# Side-chain replacements in a nanobody against FliT

The target is the flagellar protein FliT from Pseudoalteromonas phenolica: MIVSMQDNLAKITHDLTLLDSLCNKGELEEATELFLKIDSDIKKIANSVDPGVDEELRLALFDVYNQFTLTLQKLHTLKKDVGNKLREYISSKKKLKAYNDI

The starting nanobody, numbered sequentially along its chain, is: EVQLVESGGGLVQPGGSLRLSCAASGFIFIMFDISWVRQAPGKGLEWVSYISDLEGSTNYADSVKGRFTISRDNSKNTLYLQMNSLRAEDTASYYCARPGPVGGDFDVWGQGTLVTVSS

Backbone model:
């Protein structure tokens, strides 16, 4: 179980590097799609973490999360239409639909 | 242990205001979206409001827009719901709830706090 989570964090770290590269190259549609995948992957790991039990995993997850939030700000500034797509997602039209099905 | 504990409910007159709090523990609060959900007596669950972990974006059910404000204080692991211009139909038990990672379900619930809006 812990090895599987470490593998998942390594994959997210790789995806964050790829996301940064896509942003720098101006591949903004691909960057948006990858951003949404990374958000889902982070939340899956965070949902299974007990902050009082596994300090190393918690700190590694915070490091990944901080890198992710900084990339969000970068995407907002790179192109208005990418920023609008991300703001729409973050304002939870899709997430709200999931919650309304309770 | 993952816990959400609501407080701040009570009896209030129509047009009045009330602020609910939700204290979170046992999980990394800053990384999660959190919702308020309510249940009127004898009725089903109704989602009320949502605040994202990303950029603090918020959304509201149409029935409460303009009257309720959700907020969070990540340094205190606390979620808030400011309820203004209260109406009789706002009478309910109010729960804070943490969504599961995929959405469509809530995996952690509080015990609820009762809000009664009555003359």
């Amino acid at each position: 179980m812990i090895v599987s989570m470490q593998d998942n964090l390594a994959k997210i770290t790789h995806d964050l590097t790829l996301l940064d590269s896509l942003c720098n190259k101006g591949e903004l549609e691909e960057a948006t799609e990858l951003f949404l995948k990374i958000d889902s992957d982070i939340k899956k790991i965070a949902n299974s973490v007990d902050p009082g039990v596994d300090e190393e995993l918690r700190l590694a997850l915070f490091d990944v999360y901080n890198q992710f939030t900084l990339t969000l700000q970068k995407l907002h500034t790179l192109k208005k239409d990418v920023g609008n797509k991300l703001r729409e997602y973050i304002s939870s039209k899709k997430k709200l639909k999931a919650y309304n099905d309770i | 242990e993952v816990q959400l504990v609501e407080s701040g409910g009570g009896l209030v007159q129509p047009g009045g205001s009330l602020r609910l709090s939700c204290a979170a523990s046992g999980f990394i609060f800053i990384m999660f979206d959190i919702s308020w959900v309510r249940q009127a007596p004898g009725k089903g669950l109704e989602w009320v409001s949502y605040i994202s972990d990303l950029e603090g974006s918020t959304n509201y059910a149409d029935s409460v827009k303009g009257r309720f404000t959700i907020s969070r204080d990540n340094s205190k692991n606390t979620l808030y719901l400011q309820m203004n211009s209260l109406r009789a139909e706002d009478t309910a038990s109010y729960y804070c709830a943490r969504p599961g990672p995929v959405g469509g379900d809530f995996d952690v619930w509080g015990q609820g706090t009762l809000v009664t809006v009555s003359s």

The structures and outcomes here are all computed predictions, untested by experiment.

## M31→I, D53→N, V102→D and G104→S

The binder's M31, in CDR1, rests against target A46, L61, F62 and Y65. Its D53, in CDR2, pairs with target K43 and hydrogen-bonds to Y65, but lies near the like-charged D39. In CDR3, V102 and G104 only graze target K44 and A98. Are M31→I, D53→N, V102→D and G104→S together predicted to harm or help the complex?

They help in the model, and this mutant becomes the parent sequence. The pose shifts, and I31 reaches target I42 and K43 while leaving F62. N53 hydrogen-bonds to target D39 and K94, D102 gains a salt bridge to K44 and hydrogen bonds to S40 and K97, and S104 brushes D101. Better charge matching may contribute, but no single replacement can take the credit.

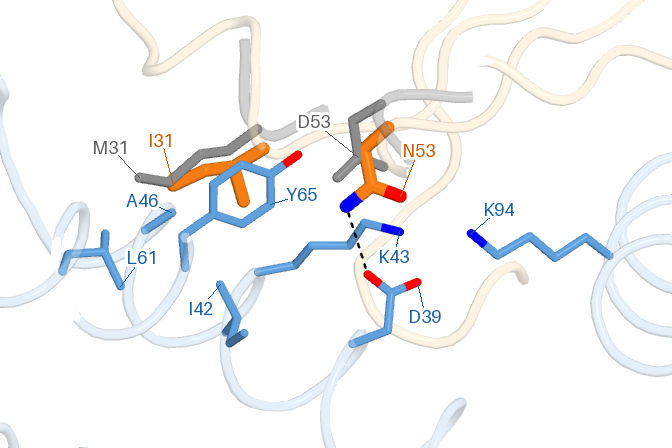
M31→I and D53→N, with old side chains gray, new ones orange, and target residues including D39, I42, Y65 and K94 blue. Here and below, any dashes link polar atoms that lie close in one sampled model; some don't hold up in repeat predictions, and the text doesn't count them.

## G103→P

The binder's G103 lightly touches target K97, A98 and D101. Does G103→P give better predicted affinity than the parent sequence has?

No, far poorer, and the model finds no reliable pose. Proline restricts the backbone, so CDR3 may need a shape or flexibility that glycine allows.

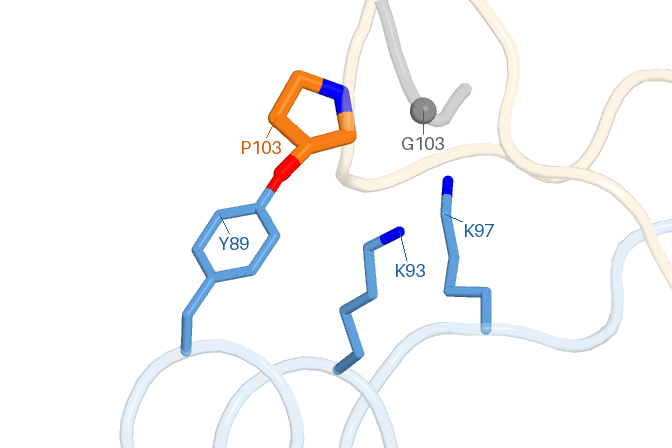
G103→P with target Y89, K93 and K97.

## Y50→N, T58→S, G103→L and D107→N

The binder's Y50 lies against target K94 and K95, while T58 makes no lasting contact. G103 skims target K97, A98 and D101, and D107 skims N47. Could Y50→N, T58→S, G103→L and D107→N boost predicted binding?

No, they likely reduce it sharply, leaving the complex without a trustworthy arrangement. Losing the tyrosine ring or crowding the glycine's place could each explain this, but the effects cannot be separated.

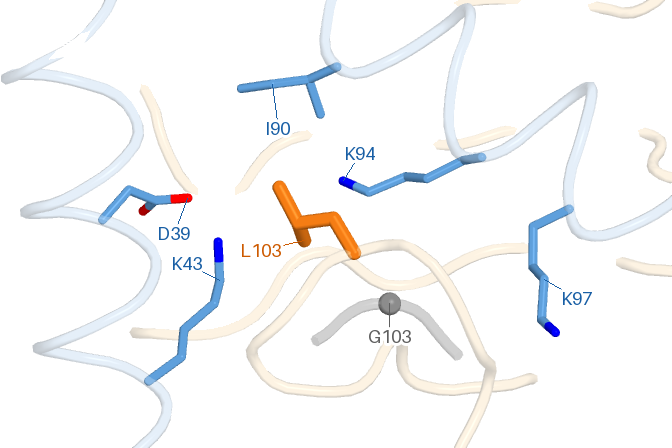
G103→L with target D39, K43, I90, K94 and K97.

## D33→S

The binder's D33, in CDR1, forms salt bridges with target K43 and K94, although it also sits close to the acidic D39. What does D33→S do to predicted binding?

It weakens it greatly, and the binder can no longer be placed with confidence. Attraction to the lysines probably outweighs repulsion from D39, and neutral serine cannot supply it.

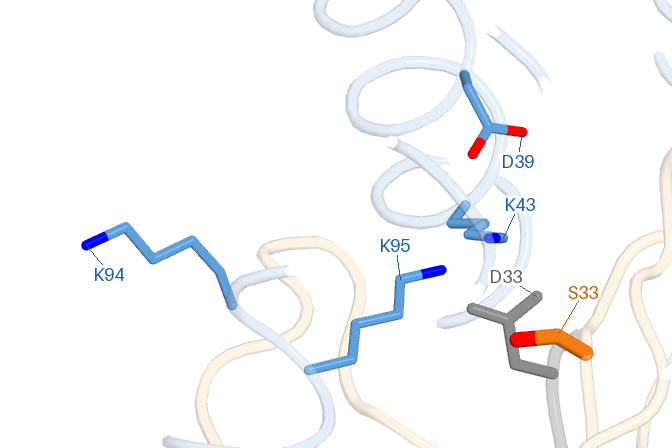
D33→S with target D39, K43, K94 and K95.

## D102→F

The binder's D102 pairs with target K44 and hydrogen-bonds to S40 and, through its backbone, K97. Is it true that D102→F would leave modelled binding unaffected?

No, it drops steeply, with no dependable pose. A large, nonpolar ring seems a poor substitute for a small acid beside a serine and a lysine.

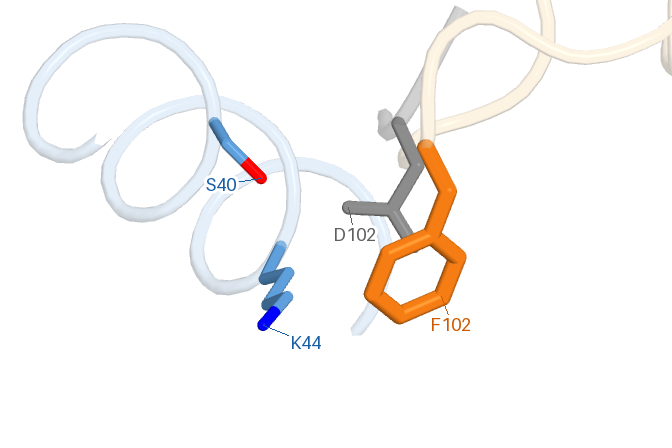
D102→F with target S40 and K44.

## I28→F

The binder's I28, in CDR1, leans on target F62. Is the predicted interaction likely to be reinforced by I28→F?

Yes, it is likely reinforced, and F28 joins the parent sequence. The ring spreads across target A46, V49, P51, R58, L61 and F62, and the binder's I31 also meets F62. The larger side chain probably covers a mostly hydrophobic patch that isoleucine only reaches at its edge.

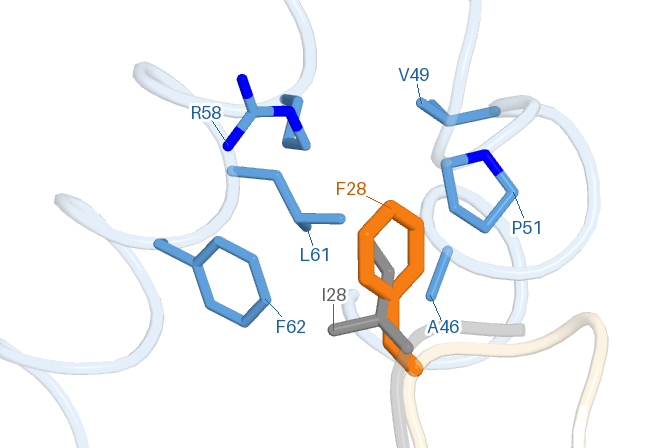
I28→F with target A46, V49, P51, R58, L61 and F62.

## I31→K

The binder's I31 nestles among target I42, K43, A46, L61, F62 and Y65. Is I31→K expected to be harmful or helpful?

It is very harmful in the prediction, which settles on no clear binding mode. Lysine would bring a charge into largely nonpolar surroundings, next to the target's own positive K43.

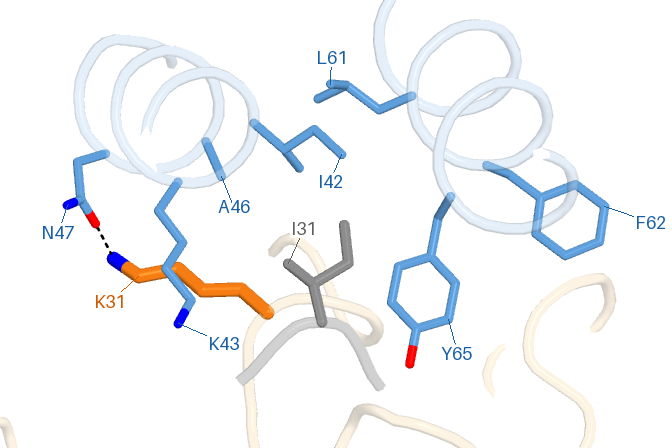
I31→K with target I42, K43, A46, L61, F62 and Y65.

## R98→L

The binder's R98, at the base of CDR3, hydrogen-bonds to target N47. Does R98→L improve on the parent sequence's predicted affinity?

No, it falls far below, and the pose becomes uncertain. Leucine's side chain cannot make that bond. The loss seems large for this contact alone, so arginine may also support the loop.

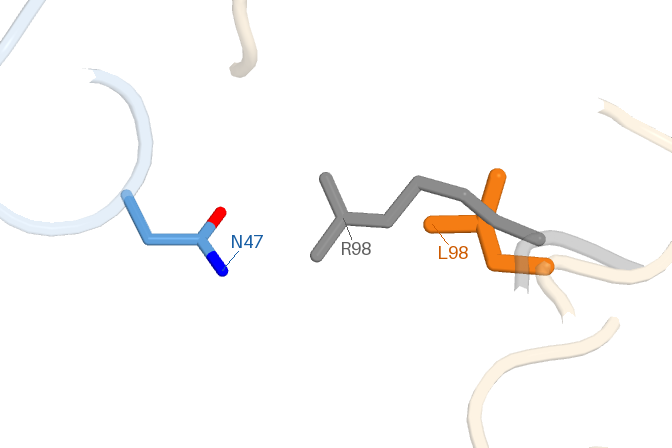
R98→L laid onto the parent sequence's pose, with target N47.

## D107→F

The binder's D107 makes only glancing contact with target N47. Could D107→F tighten the binder's modelled grip?

No, it likely loosens it severely, and no convincing complex emerges. The target contacts do not explain this. Aspartate may help shape CDR3, which would also fit the poor result of the combined mutant carrying D107→N.

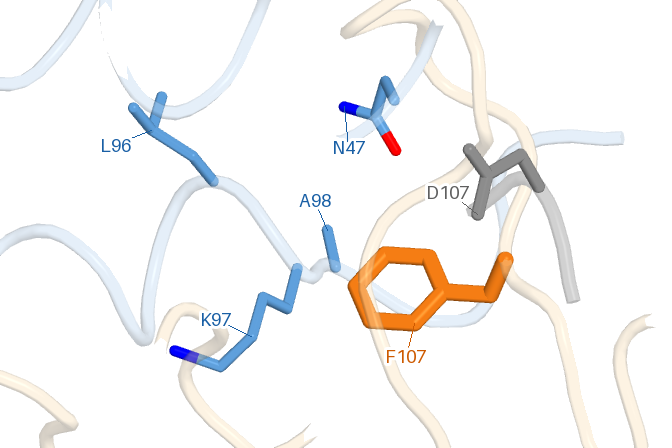
D107→F with target N47, L96, K97 and A98.

## I31→Y

The binder's I31 occupies the patch lined by target I42, A46, L61, F62 and Y65, beside K43. What does I31→Y do to computed binding?

Nothing notable; it holds steady, and the parent sequence keeps isoleucine. Y31 retains most of the packing and adds a hydrogen bond to the backbone of target F62 and another from its own backbone to K43. However, the binder's F28 loses touch with target L61 and F62. The site appears to accept uncharged bulk, with gains offset by losses next door.

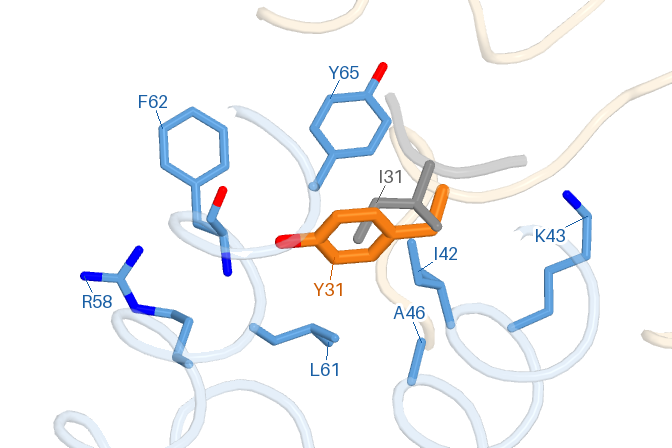
I31→Y with target I42, K43, A46, R58, L61, F62 and Y65.

## D102→H

The binder's D102 uses its acid group to engage target S40 and K44. Would D102→H leave predicted binding unaffected?

No, it would drop a long way, with the binder's position left in doubt. Histidine can form hydrogen bonds, but like phenylalanine it is bulkier and lacks a negative charge. Polarity alone seems insufficient here.

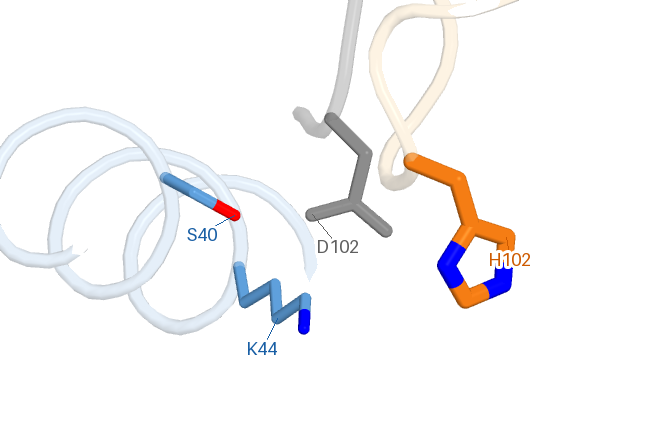
D102→H laid onto the parent sequence's pose, with target S40 and K44.

## F106→Y

The binder's F106, in CDR3, sits against A98 and I102 near the target's C-terminus. Is F106→Y likely to reinforce the modelled interaction?

Yes, strongly in the model, and Y106 enters the parent sequence. The ring keeps those contacts and adds target D101, which also hydrogen-bonds to the backbone of Y106. The new hydroxyl bonds to the backbone of target A98, probably anchoring the ring without sacrificing its packing. Elsewhere, the binder's N53 gains a hydrogen bond to target Y65.

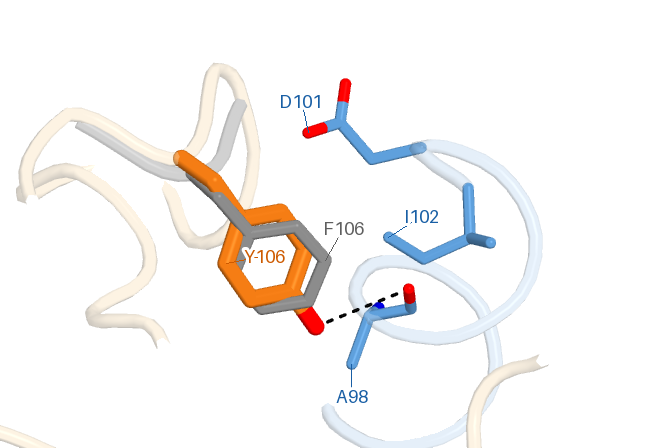
F106→Y with target A98, D101 and I102.

## D33→S with F28 and Y106 present

In the current parent sequence, D33 still bridges target K43 and K94, near D39. Is D33→S predicted to hurt or help in this setting?

It hurts the predicted complex badly. A pose is obtained this time, and in it S33 has no consistent contact with the target. The binder's N53 picks up a hydrogen bond to target K43, but this apparently cannot make up for the salt bridges.

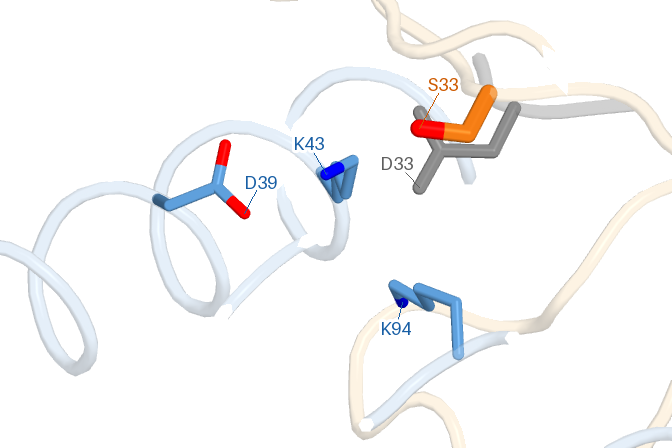
D33→S with target D39, K43 and K94.

## G26→L, S35→M, P101→W and D105→H

The binder's G26 and S35 just reach target P51 and A98, respectively. Its P101 fits against target S40, K43 and K44, with a backbone hydrogen bond to S40. Its D105 bonds through the backbone to target D101, despite their like charges. Do G26→L, S35→M, P101→W and D105→H raise the expected affinity?

No, it is predicted to be far poorer, without a credible pose. Every replacement adds bulk, and tryptophan could disrupt proline's close fit, but none is tested alone.

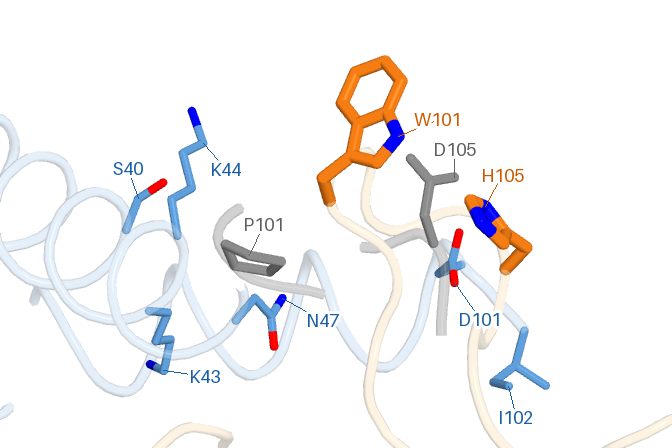
P101→W and D105→H laid onto the parent sequence's pose, with target S40, K43, K44, D101 and I102.

## I30→E

The binder's I30 touches target F62 and hydrogen-bonds through its backbone to Y65. Could I30→E boost predicted binding?

No, it likely stays level, so I30 is retained. E30 preserves both contacts. The backbone bond needs no particular side chain, and the position may be exposed enough for the charge to remain in water.

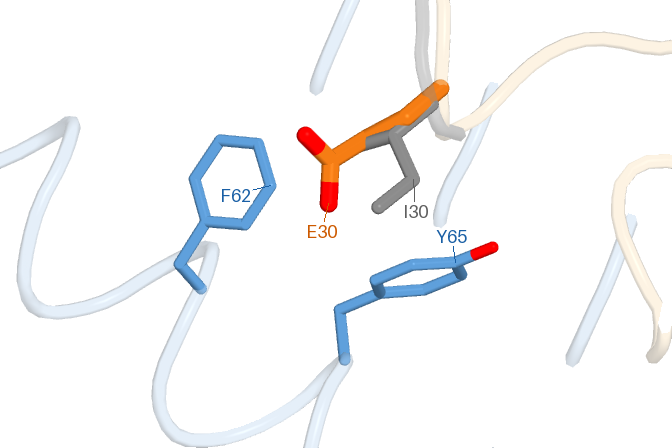
I30→E with target F62 and Y65.

## G26→S, F28→Y, S57→E and Y106→S

The binder's G26 and S57 brush target P51 and S91, respectively. F28 covers the patch around target V49 and F62, while Y106 holds A98, D101 and I102. What do G26→S, F28→Y, S57→E and Y106→S do to modelled binding?

They weaken it greatly. S26 still brushes target P51, Y28 keeps most of the patch except A46, and E57 gains a hydrogen bond to S91. S106 bonds to target D101 but gives up the ring's packing, and the binder's D102 loses its salt bridge to K44. Removing Y106 is a plausible cause, though this mutant does not isolate it.

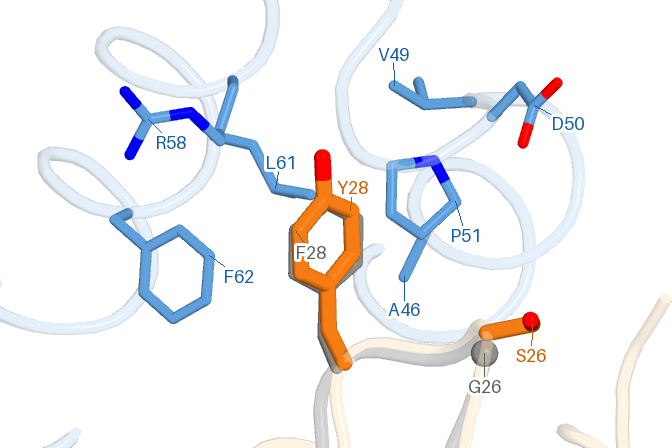
F28→Y and G26→S with target A46, V49, P51, R58, L61 and F62.

## What FliT wants from a binder

The best design carries I28→F, M31→I, D53→N, V102→D, G104→S and F106→Y, and is predicted to bind far better than the starting nanobody: EVQLVESGGGLVQPGGSLRLSCAASGFFFIIFDISWVRQAPGKGLEWVSYISNLEGSTNYADSVKGRFTISRDNSKNTLYLQMNSLRAEDTASYYCARPGPDGSDYDVWGQGTLVTVSS

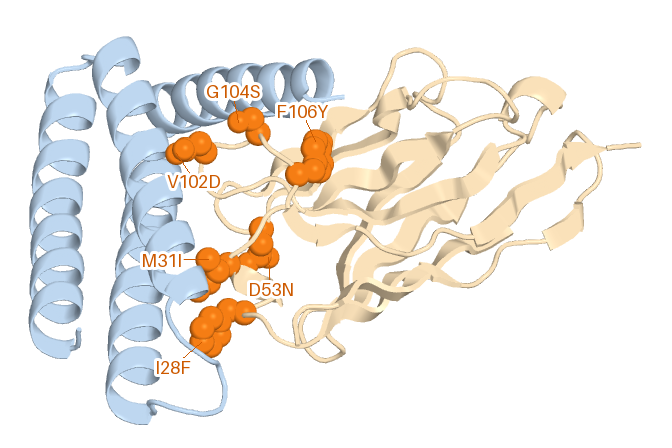
The final complex, with the target pale blue, the binder pale orange and side chains that differ from the start as orange spheres.

The predictions favor hydrophobic coverage of the target surface around A46, L61, F62 and Y65. Phenylalanine suits binder position 28, isoleucine or tyrosine suits 31, and position 30 tolerates even glutamate.

They also favor acids facing the target's lysines, with binder D33 meeting K43 and K94, and D102 meeting K44. Near the target's C-terminus, binder position 106 does best with tyrosine, which combines ring packing with a hydrogen bond to the backbone of A98.

The modelled results argue against lysine at binder position 31, serine at 33 and rings at 102. They favor keeping the binder's R98, G103 and D107, whose sparse target contacts may hide a role in shaping CDR3.